The target was a DUF3853 family protein from the Chryseobacterium group.

Target sequence: MITKDTLIAHLTVEEFLSLQNRPIAKKYEYGIKGIAKIFGCSRDKAQKIKNSGDIDEAIYQNKNTIVIDVDRALVLFAENGKK

Starting antibody Fv, numbered sequentially along each chain: VH: EVQLVQSGAEVKKPGASVKVSCKASGYTSTSGRIYWVRQAPGQGLEWIGEIWINSANTNFNEKFKSRATLTVDTSTSTAYLELSSLRSEDTAVYYCARGPGMAYWGQGTLVTVSS VL: DIQMTQSPSSLSASVGDRVTITCKASQNVGEYVAWFQQKPGKAPKGLIYSADILLSGVPSRFSGSGSGTDFTLTISSLQPEDFATYYCQQKNDETLTFGQGTKVEIK

Co-folded model of the target and the binder:
């Protein structure tokens, strides 16, 4: 049992890493400017990326609402853009 | 890599409706969008519309907006096009497509509308 | 409404020829143009998207160029398997429009 009185020197590596375990927060961005922020590019380039379909699998679009899963968008862009 | 398998050929009478299915094989995703395109015999390609799989949000070619319905069933990875009030001019091969640059196409579904 | 007009409507060429097909948009479409190949009785196959990005598995003899309203598909050295009809396409957030097609015949 790890408590506030437990000395760090008495922890295993696994116990120490467990204390630092924070859930990786899902990252989302929004709209075309959200795409621009993800890729560090202009709005015109971001629109190009969306129109290409390269990151479609990372996009939720309902009318004017566009939500992008950032980590997935980065993976998809790396996989698709140069095939 | 996604393969799209469409339902079989249909023969319909004017005024009827048709529903074409497009099933993704290889189970790759419940997101992205599906495009629907048709090609009348001897003619070029004509866009019907698109649907975003996870929201069911649609965009249509204005020509089809009043008669076309796009749906998805994410539990079966199947998209559907329903076209109502069929006319002989609707005789065509109907395709679904998806992916970067619309690279992945179904094999097509022939719909014949005749009296 | 955006119209995509291809030229020529058809052409005949010999194996080894350089073939150029053009596509003109009725208004500025940026770089949002794709090219497709369709052989008789088959579904279309993607070649190029975003004007100049070659799709995976497409031979390097295919290339695309252009922006705005004028776009070109080039086959640098025509092969017998390139007999097909070619379509350009524009796509934006609102519309998707195909050109009328260009039939390429091999002599």
């Amino acid at each position: 049992m790890i408590t506030k009185d437990t000395l760090i020197a008495h922890l295993t590596v696994e116990e120490f890493l467990s204390l630092q375990n924070r859930p990786i927060a899902k990252k989302y961005e929004y709209g075309i400017k959200g795409i621009a922020k993800i890729f560090g590019c202009s709005r015109d380039k971001a629109q190009k990326i969306k129109n290409s379909g390269d990151i479609d699998e990372a996009i939720y679009q309902n009318k004017n609402t566009i939500v992008i899963d950032v980590d997935r968008a980065l993976v998809l862009f790396a996989e698709n853009g140069k095939k | 890599e996604v393969q799209l398998v469409q339902s079989g050929a249909e023969v319909k009478k004017p005024g009827a409706s048709v529903k074409v299915s497009c099933k993704a094989s290889g189970y790759t995703s419940t997101s992205g969008r599906i495009y629907w395109v048709r090609q009348a015999p001897g003619q070029g390609l004509e866009w019907i519309g698109e649907i975003w799989i996870n929201s069911a949000n649609t965009n249509f070619n204005e020509k089809f907006k009043s008669r076309a319905t796009l749906t998805v069933d994410t539990s079966t990875s199947t998209a559907y096009l329903e076209l109502s009030s069929l006319r002989s001019e609707d005789t065509a091969v109907y395709y679904c497509a998806r992916g970067p640059g619309m690279a992945y196409w179904g094999q097509g579904t022939l719909v014949t509308v005749s009296s | 409404d955006i119209q995509m007009t291809q030229s020529p409507s058809s052409l005949s060429a010999s194996v080894g020829d350089r073939v150029t097909i053009t596509c003109k948009a009725s208004q500025n479409v940026g770089e949002y143009v794709a090219w497709f190949q369709q052989k008789p009785g088959k579904a279309p196959k993607g070649l190029i998207y975003s004007a100049d990005i070659l799709l995976s598995g497409v031979p390097s003899r295919f290339s695309g160029s252009g922006s705005g309203t004028d776009f070109t598909l080039t086959i640098s050295s025509l092969q017998p398997e390139d007999f097909a009809t070619y379509y350009c396409q524009q796509k934006n957030d609102e519309t998707l429009t195909f050109g009328q097609g260009t039939k390429v015949e091999i002599k």

All structures and binding outcomes here were computed rather than measured, so read them as predictions.

Trial 1 combined heavy-chain R33Q with light-chain Y32F and K91D. Predicted effect on affinity: strongly detrimental. Heavy-chain R33 had formed a salt bridge with target D56, light-chain Y32 had rested against target Q47, K48 and N51, and light-chain K91 had hydrogen-bonded to the target N51 backbone. The variant could not be placed reliably. Losing the salt bridge was one plausible cost, and the starting design remained the running best.

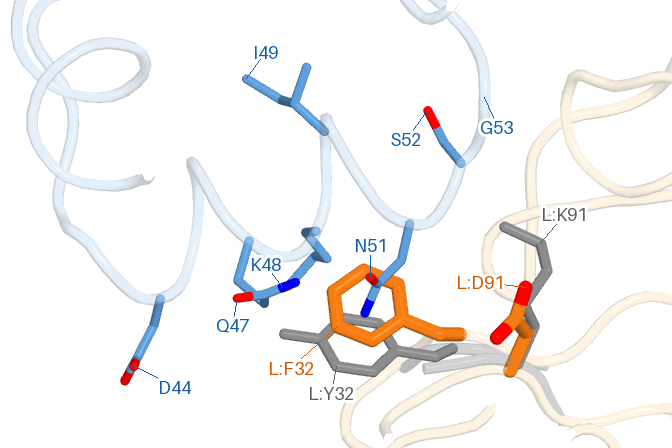
Light-chain Y32F and K91D overlaid on the earlier pose near target Q47, K48 and N51, with old side chains gray, new ones orange and target residues blue. These views use one predicted model apiece and draw its polar contacts as dashes; the discussion ignores those that don't recur across predictions.

Trial 2 paired heavy-chain G32P with light-chain N92M. The variant's predicted affinity sank far below the running best. Heavy-chain G32 had only grazed target D56 and E57, as had light-chain N92 with target N51, so these contacts explained little. No dependable pose emerged, perhaps because proline restricts a backbone that glycine leaves free.

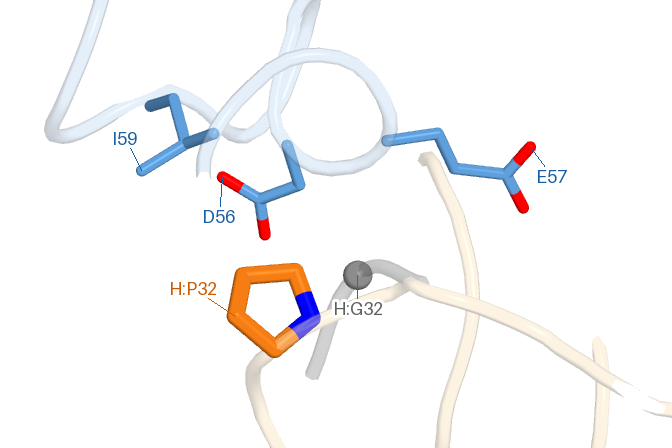
Heavy-chain G32P beside target D56, E57 and I59.

Trial 3 introduced heavy-chain G32N, W52H and N57Y. The change was predicted to hurt binding badly. Heavy-chain W52 had lain across target D56, I59 and Q61, while heavy-chain N57 had hydrogen-bonded to the target K63 backbone. The new contacts were uncertain, but histidine offers less packing surface than tryptophan, and tyrosine may have been too long to replace asparagine.

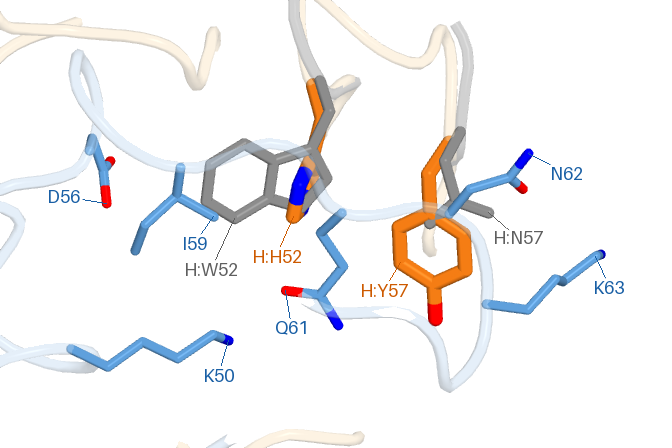
Heavy-chain N57Y and W52H overlaid on the earlier pose near target D56, I59, Q61 and K63.

In trial 4, heavy-chain G32E and S55D with light-chain D93K were predicted to make a much looser binder than the running best. Light-chain D93 had hydrogen-bonded to target Q47 and formed a salt bridge with target K50. With no trustworthy pose, repulsion could only be inferred: lysine would face target K50, and the new heavy-chain glutamate would lie near target D56 and E57.

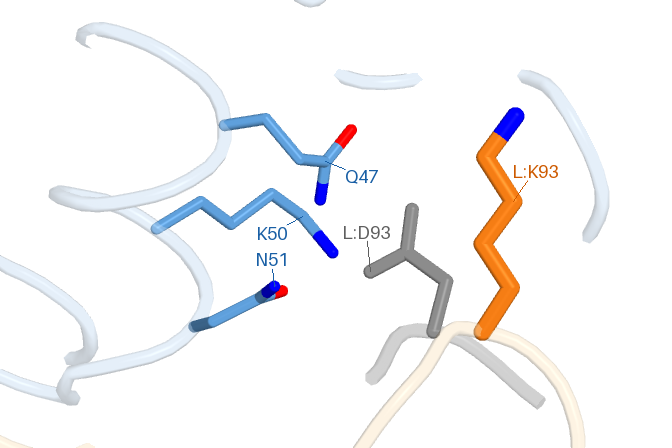
Light-chain D93K overlaid on the earlier pose near target Q47, K50 and N51.

Trial 5 tested heavy-chain S55I and light-chain S56V. Expected effect on affinity: detrimental. Heavy-chain S55 had touched target Y60 and hydrogen-bonded to the target Q61 backbone, and light-chain S56 had met target K83. Branched hydrophobic side chains may have suited these polar surroundings poorly, although the variant's placement was too uncertain to tell.

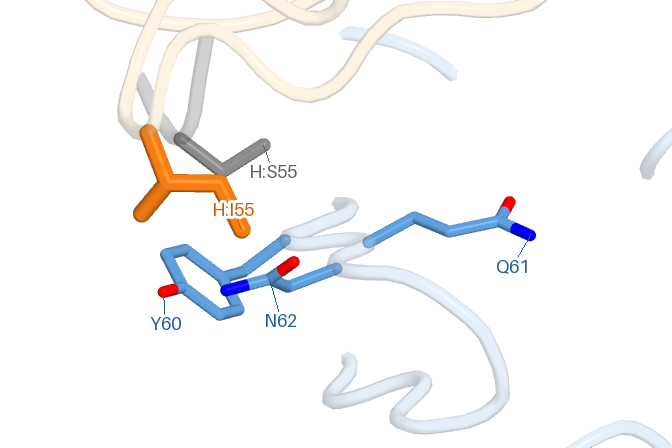
Heavy-chain S55I overlaid on the earlier pose near target Y60, Q61 and N62.

Trial 6 paired heavy-chain N57D with light-chain I53S. The variant's predicted affinity rose above the running best. The aspartate kept the hydrogen bond to the target K63 backbone and added packing and a salt bridge with that lysine. Light-chain S53 brushed target N80, where isoleucine had made no lasting contact. The pose also shifted: heavy-chain G32 gained backbone hydrogen bonds with target D56 and I59, while heavy-chain W52 and S55 lost some packing. Adding a complementary charge without adding bulk plausibly helped, though neither substitution was tested alone. Both were carried forward.

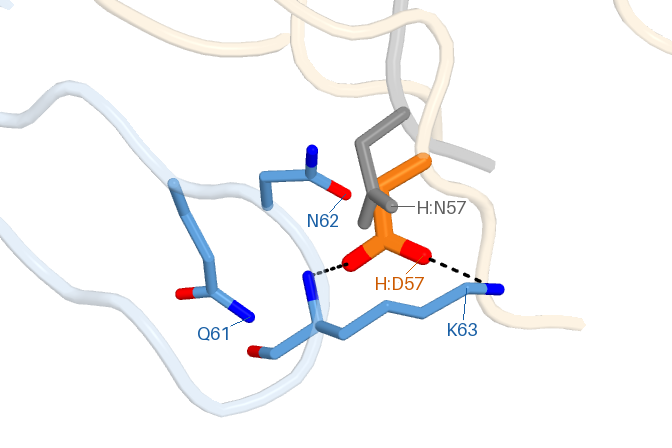
Heavy-chain N57D beside target Q61, N62 and K63.

Trial 7 introduced light-chain Y32N, S53I and T95S. The change hurt modelled binding. Light-chain N32 kept tyrosine's contact with target K48 and added a hydrogen bond to its backbone. Light-chain I53 met target G81, and light-chain position 95 stayed out of steady contact. Elsewhere, light-chain K91 and N92 lost their packing against target S52 and K48, and heavy-chain P100 traded target L76 for D54. These losses may have outweighed the gains.

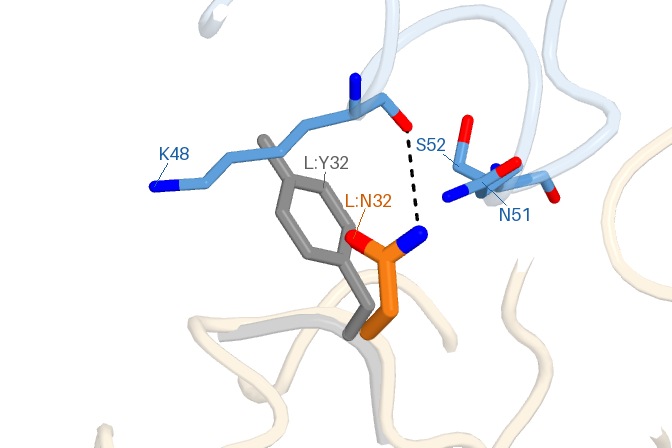
Light-chain Y32N near target K48, N51 and S52, with the old binder overlaid on the new pose.

In trial 8, light-chain Y32N and T95S were predicted to make a looser binder than the running best. The asparagine again bonded to the target K48 backbone and also touched target N51, but the same packing was lost elsewhere. Light-chain S53I was therefore not needed for the decline, although the remaining two substitutions could not be separated.

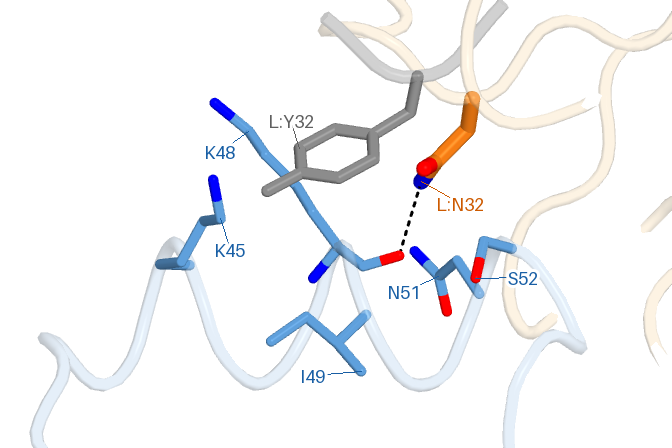
Light-chain Y32N beside target K48, N51 and S52.

Trial 9 replaced heavy-chain glycines with G32I, G99I and G101E. Computed effect on affinity: strongly detrimental. Heavy-chain G32 had made backbone hydrogen bonds with target D56 and I59, G101 had done so with target G53, and G99 had skimmed target E57. No reliable pose was found. Such close backbone approaches probably left little room for side chains, particularly a glutamate near the target's acidic residues.

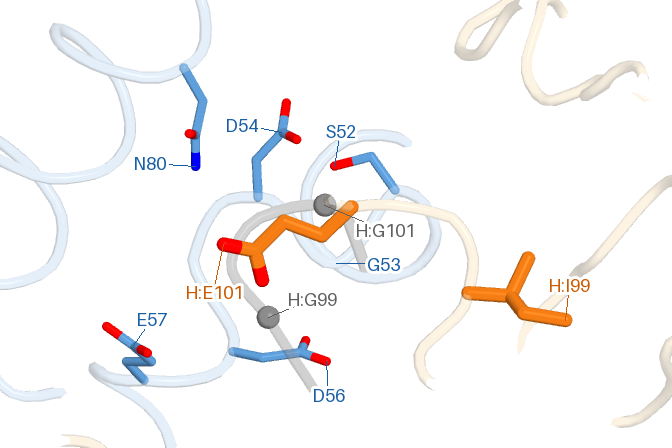
Heavy-chain G101E and G99I beside target G53, D54, D56 and E57.

Trial 10 paired heavy-chain Y27L and P100I. The variant's modelled affinity fell far below the running best. Leucine lost tyrosine's faint contact with target R72. Proline had sat against target L76, whereas isoleucine only grazed target G53, D54 and N80, and neighbouring heavy-chain G101 lost its backbone bond to target G53. New contacts elsewhere did not compensate, suggesting that proline may have held the loop in a useful shape.

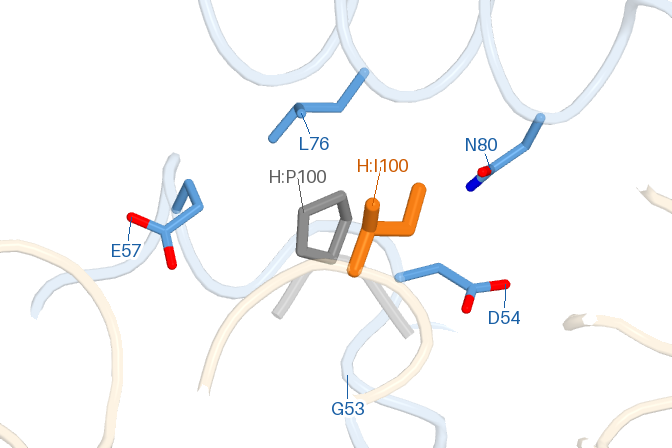
Heavy-chain P100I beside target G53, D54, L76 and N80.

Trial 11 combined heavy-chain T30W and R98N with light-chain K91I. The change was expected to hurt binding severely. Heavy-chain R98 had formed a salt bridge with target E57, light-chain K91 had hydrogen-bonded to the target S52 backbone, and heavy-chain T30 had scarcely reached target Y60. The new arrangement was unresolved, but removing two positive charges near an acidic stretch of the target was a plausible cost.

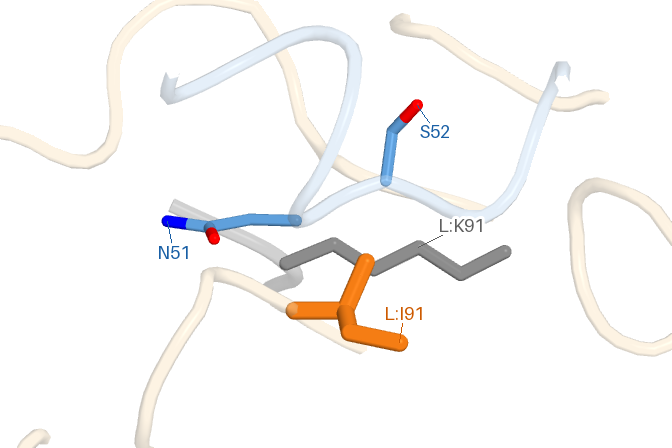
Light-chain K91I overlaid on the earlier pose near target N51 and S52.

In trial 12, heavy-chain Y35D with light-chain Y32K and L54I gave what was predicted to be a far looser binder. Heavy-chain Y35 had hydrogen-bonded to target D56, light-chain Y32 had leaned on target K48, and light-chain L54 had brushed target N80. No convincing pose emerged. Each tyrosine replacement would have put like charges together, which may explain the result.

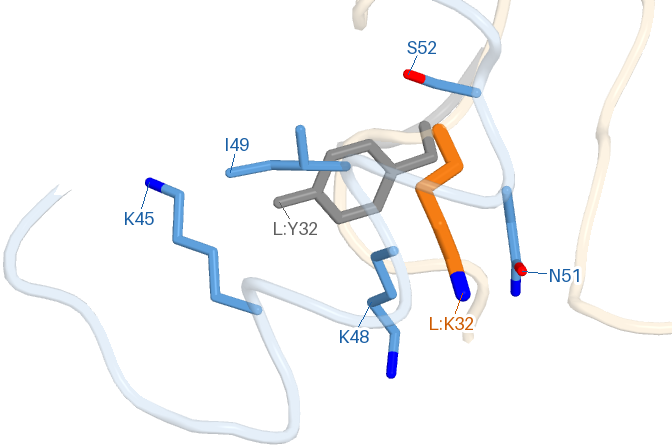
Light-chain Y32K overlaid on the earlier pose near target K45, K48 and N51.

Trial 13 tested heavy-chain R33N and light-chain L55D. Predicted effect on affinity: strongly detrimental. Despite lying near the positive charge of target K50, heavy-chain R33 had bonded to its backbone and paired with target D56. Asparagine lacks both the reach and the charge to do the same. Light-chain L55 had made no stable target contact, but with the variant's pose uncertain, an indirect cost there remained possible.

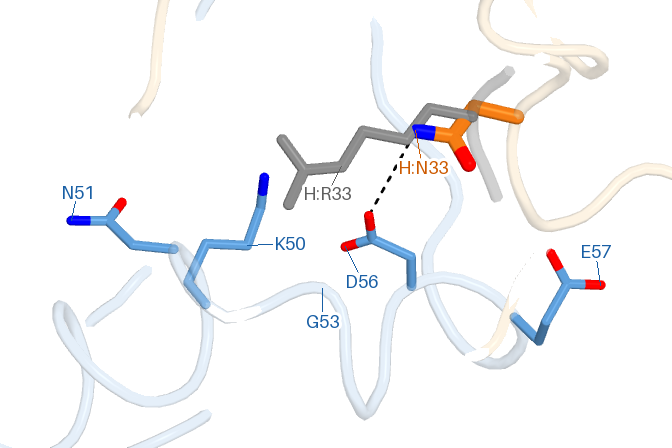
Heavy-chain R33N beside target K50, D56 and E57.

Trial 14 paired heavy-chain Y35F and D57T. The variant's computed affinity dropped below the running best. Lacking the hydroxyl, phenylalanine lost the hydrogen bond to target D56. Threonine kept the bond to the target K63 backbone but gave up the salt bridge and the contact with target N62. Either substitution could have accounted for the decline.

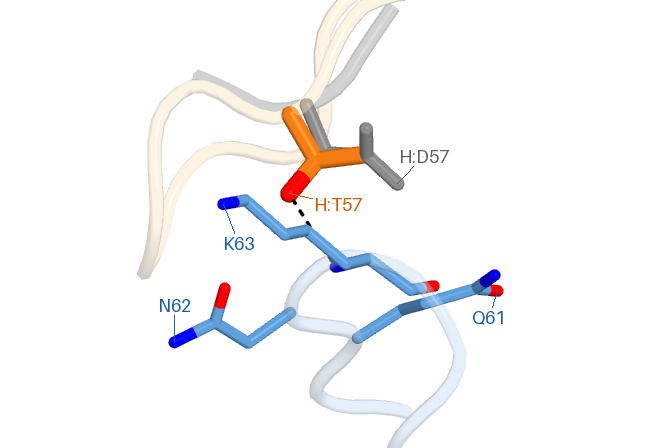
Heavy-chain D57T beside target Q61, N62 and K63.

Trial 15 introduced heavy-chain D57G, R98T and G99F. The change greatly hurt predicted binding. It removed the salt-bridge partners of target K63 and E57 and put a bulky ring where glycine had just reached target E57. The variant could not be positioned with confidence, and both lost charge pairing and crowding may have contributed.

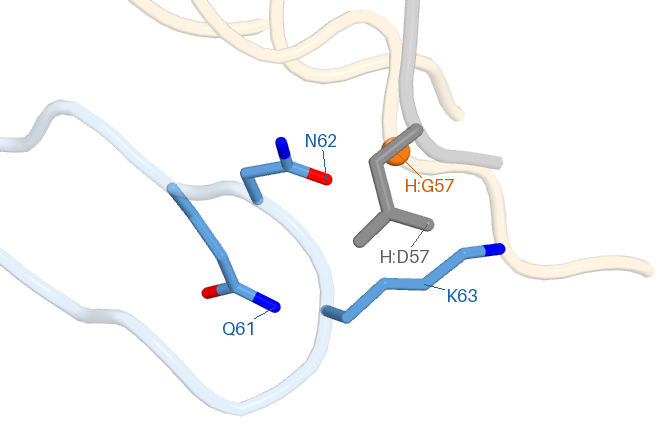
Heavy-chain D57G overlaid on the earlier pose near target Q61, N62 and K63.

In trial 16, heavy-chain S31Y and R98N with light-chain Y49I were expected to make the binder much looser than the running best. Heavy-chain Y31 touched target E57 without serine's hydrogen bond to its backbone, and heavy-chain N98 lost the salt bridge to the same residue. Light-chain Y49 had contacted target D54 and bonded to the backbone of target N80 and G81, whereas isoleucine only grazed D54. The pose shifted, perhaps because several polar anchors went together.

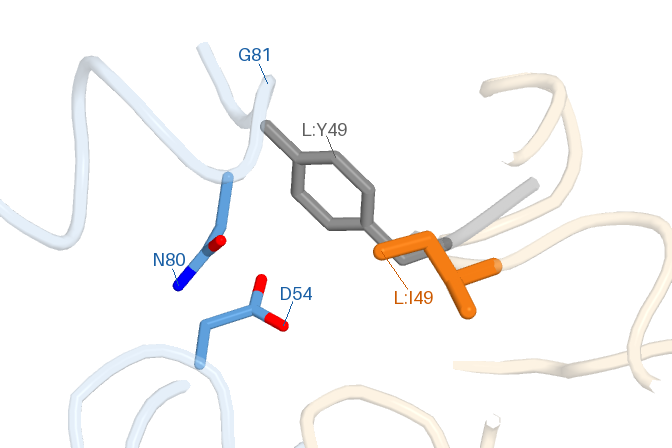
Light-chain Y49I beside target D54, N80 and G81.

Trial 17 combined heavy-chain I34M with light-chain Y32N and S53I. Predicted effect on affinity: beneficial. Light-chain N32 kept the contact with target K48, bonded to its backbone and touched target N51. Light-chain I53 skimmed target G81, K82 and K83 instead of N80. Heavy-chain N54 gained a bond to the target I59 backbone and W52 regained target D56, while heavy-chain G32 lost its backbone bonds. Heavy-chain position 34 had no steady target contact before or after. Both light-chain substitutions had also appeared in trial 7, so adding heavy-chain I34M or keeping light-chain T95 presumably mattered, in a way that direct contacts did not explain. All three substitutions were kept.

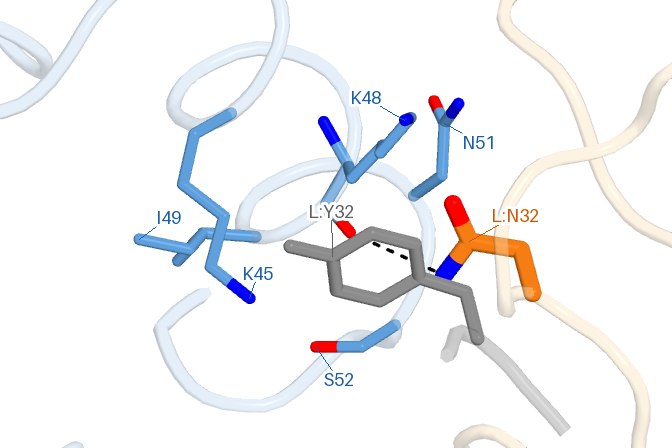
Light-chain Y32N beside target K45, K48, N51 and S52.

The trial 17 design was the best overall, with predicted binding far better than at the start and an interface modelled with moderate confidence. It carried heavy-chain I34M and N57D and light-chain Y32N, light-chain position 53 having returned to isoleucine.

Final design: VH: EVQLVQSGAEVKKPGASVKVSCKASGYTSTSGRMYWVRQAPGQGLEWIGEIWINSADTNFNEKFKSRATLTVDTSTSTAYLELSSLRSEDTAVYYCARGPGMAYWGQGTLVTVSS VL: DIQMTQSPSSLSASVGDRVTITCKASQNVGENVAWFQQKPGKAPKGLIYSADILLSGVPSRFSGSGSGTDFTLTISSLQPEDFATYYCQQKNDETLTFGQGTKVEIK

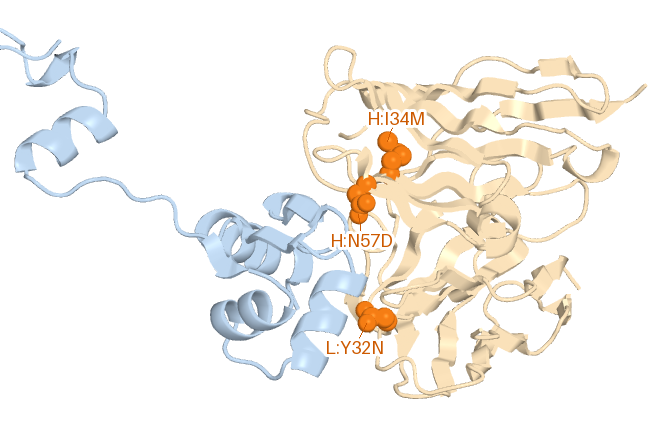
The whole final complex, with the target pale blue, the binder pale orange and side chains that differ from the start shown as orange spheres.

The predictions favored a binder that matched this target's charges locally: heavy-chain R33 and R98 against target D56 and E57, light-chain E31 against target K48, and short acidic side chains at heavy-chain 57 and light-chain 93, near target K63 and Q47. Those last two kept contacts, though not their salt bridges, in the final model. Aromatic residues supplied packing, with heavy-chain W52 across target D56, I59 and Q61, and light-chain Y49 against target S52 and D54. Small polar residues at heavy-chain 54 and 55 bonded to the target backbone. So did asparagine at light-chain 32, though it was favored in only one combination.

The predictions also favored keeping heavy-chain G32, G99, P100 and G101, where the loops approached the target closely. They disfavored variants that added bulk there, removed the arginines, swapped hydrogen-bonding side chains for hydrophobic ones or brought like charges together. Because every trial changed several residues, each preference for a single position remained an inference.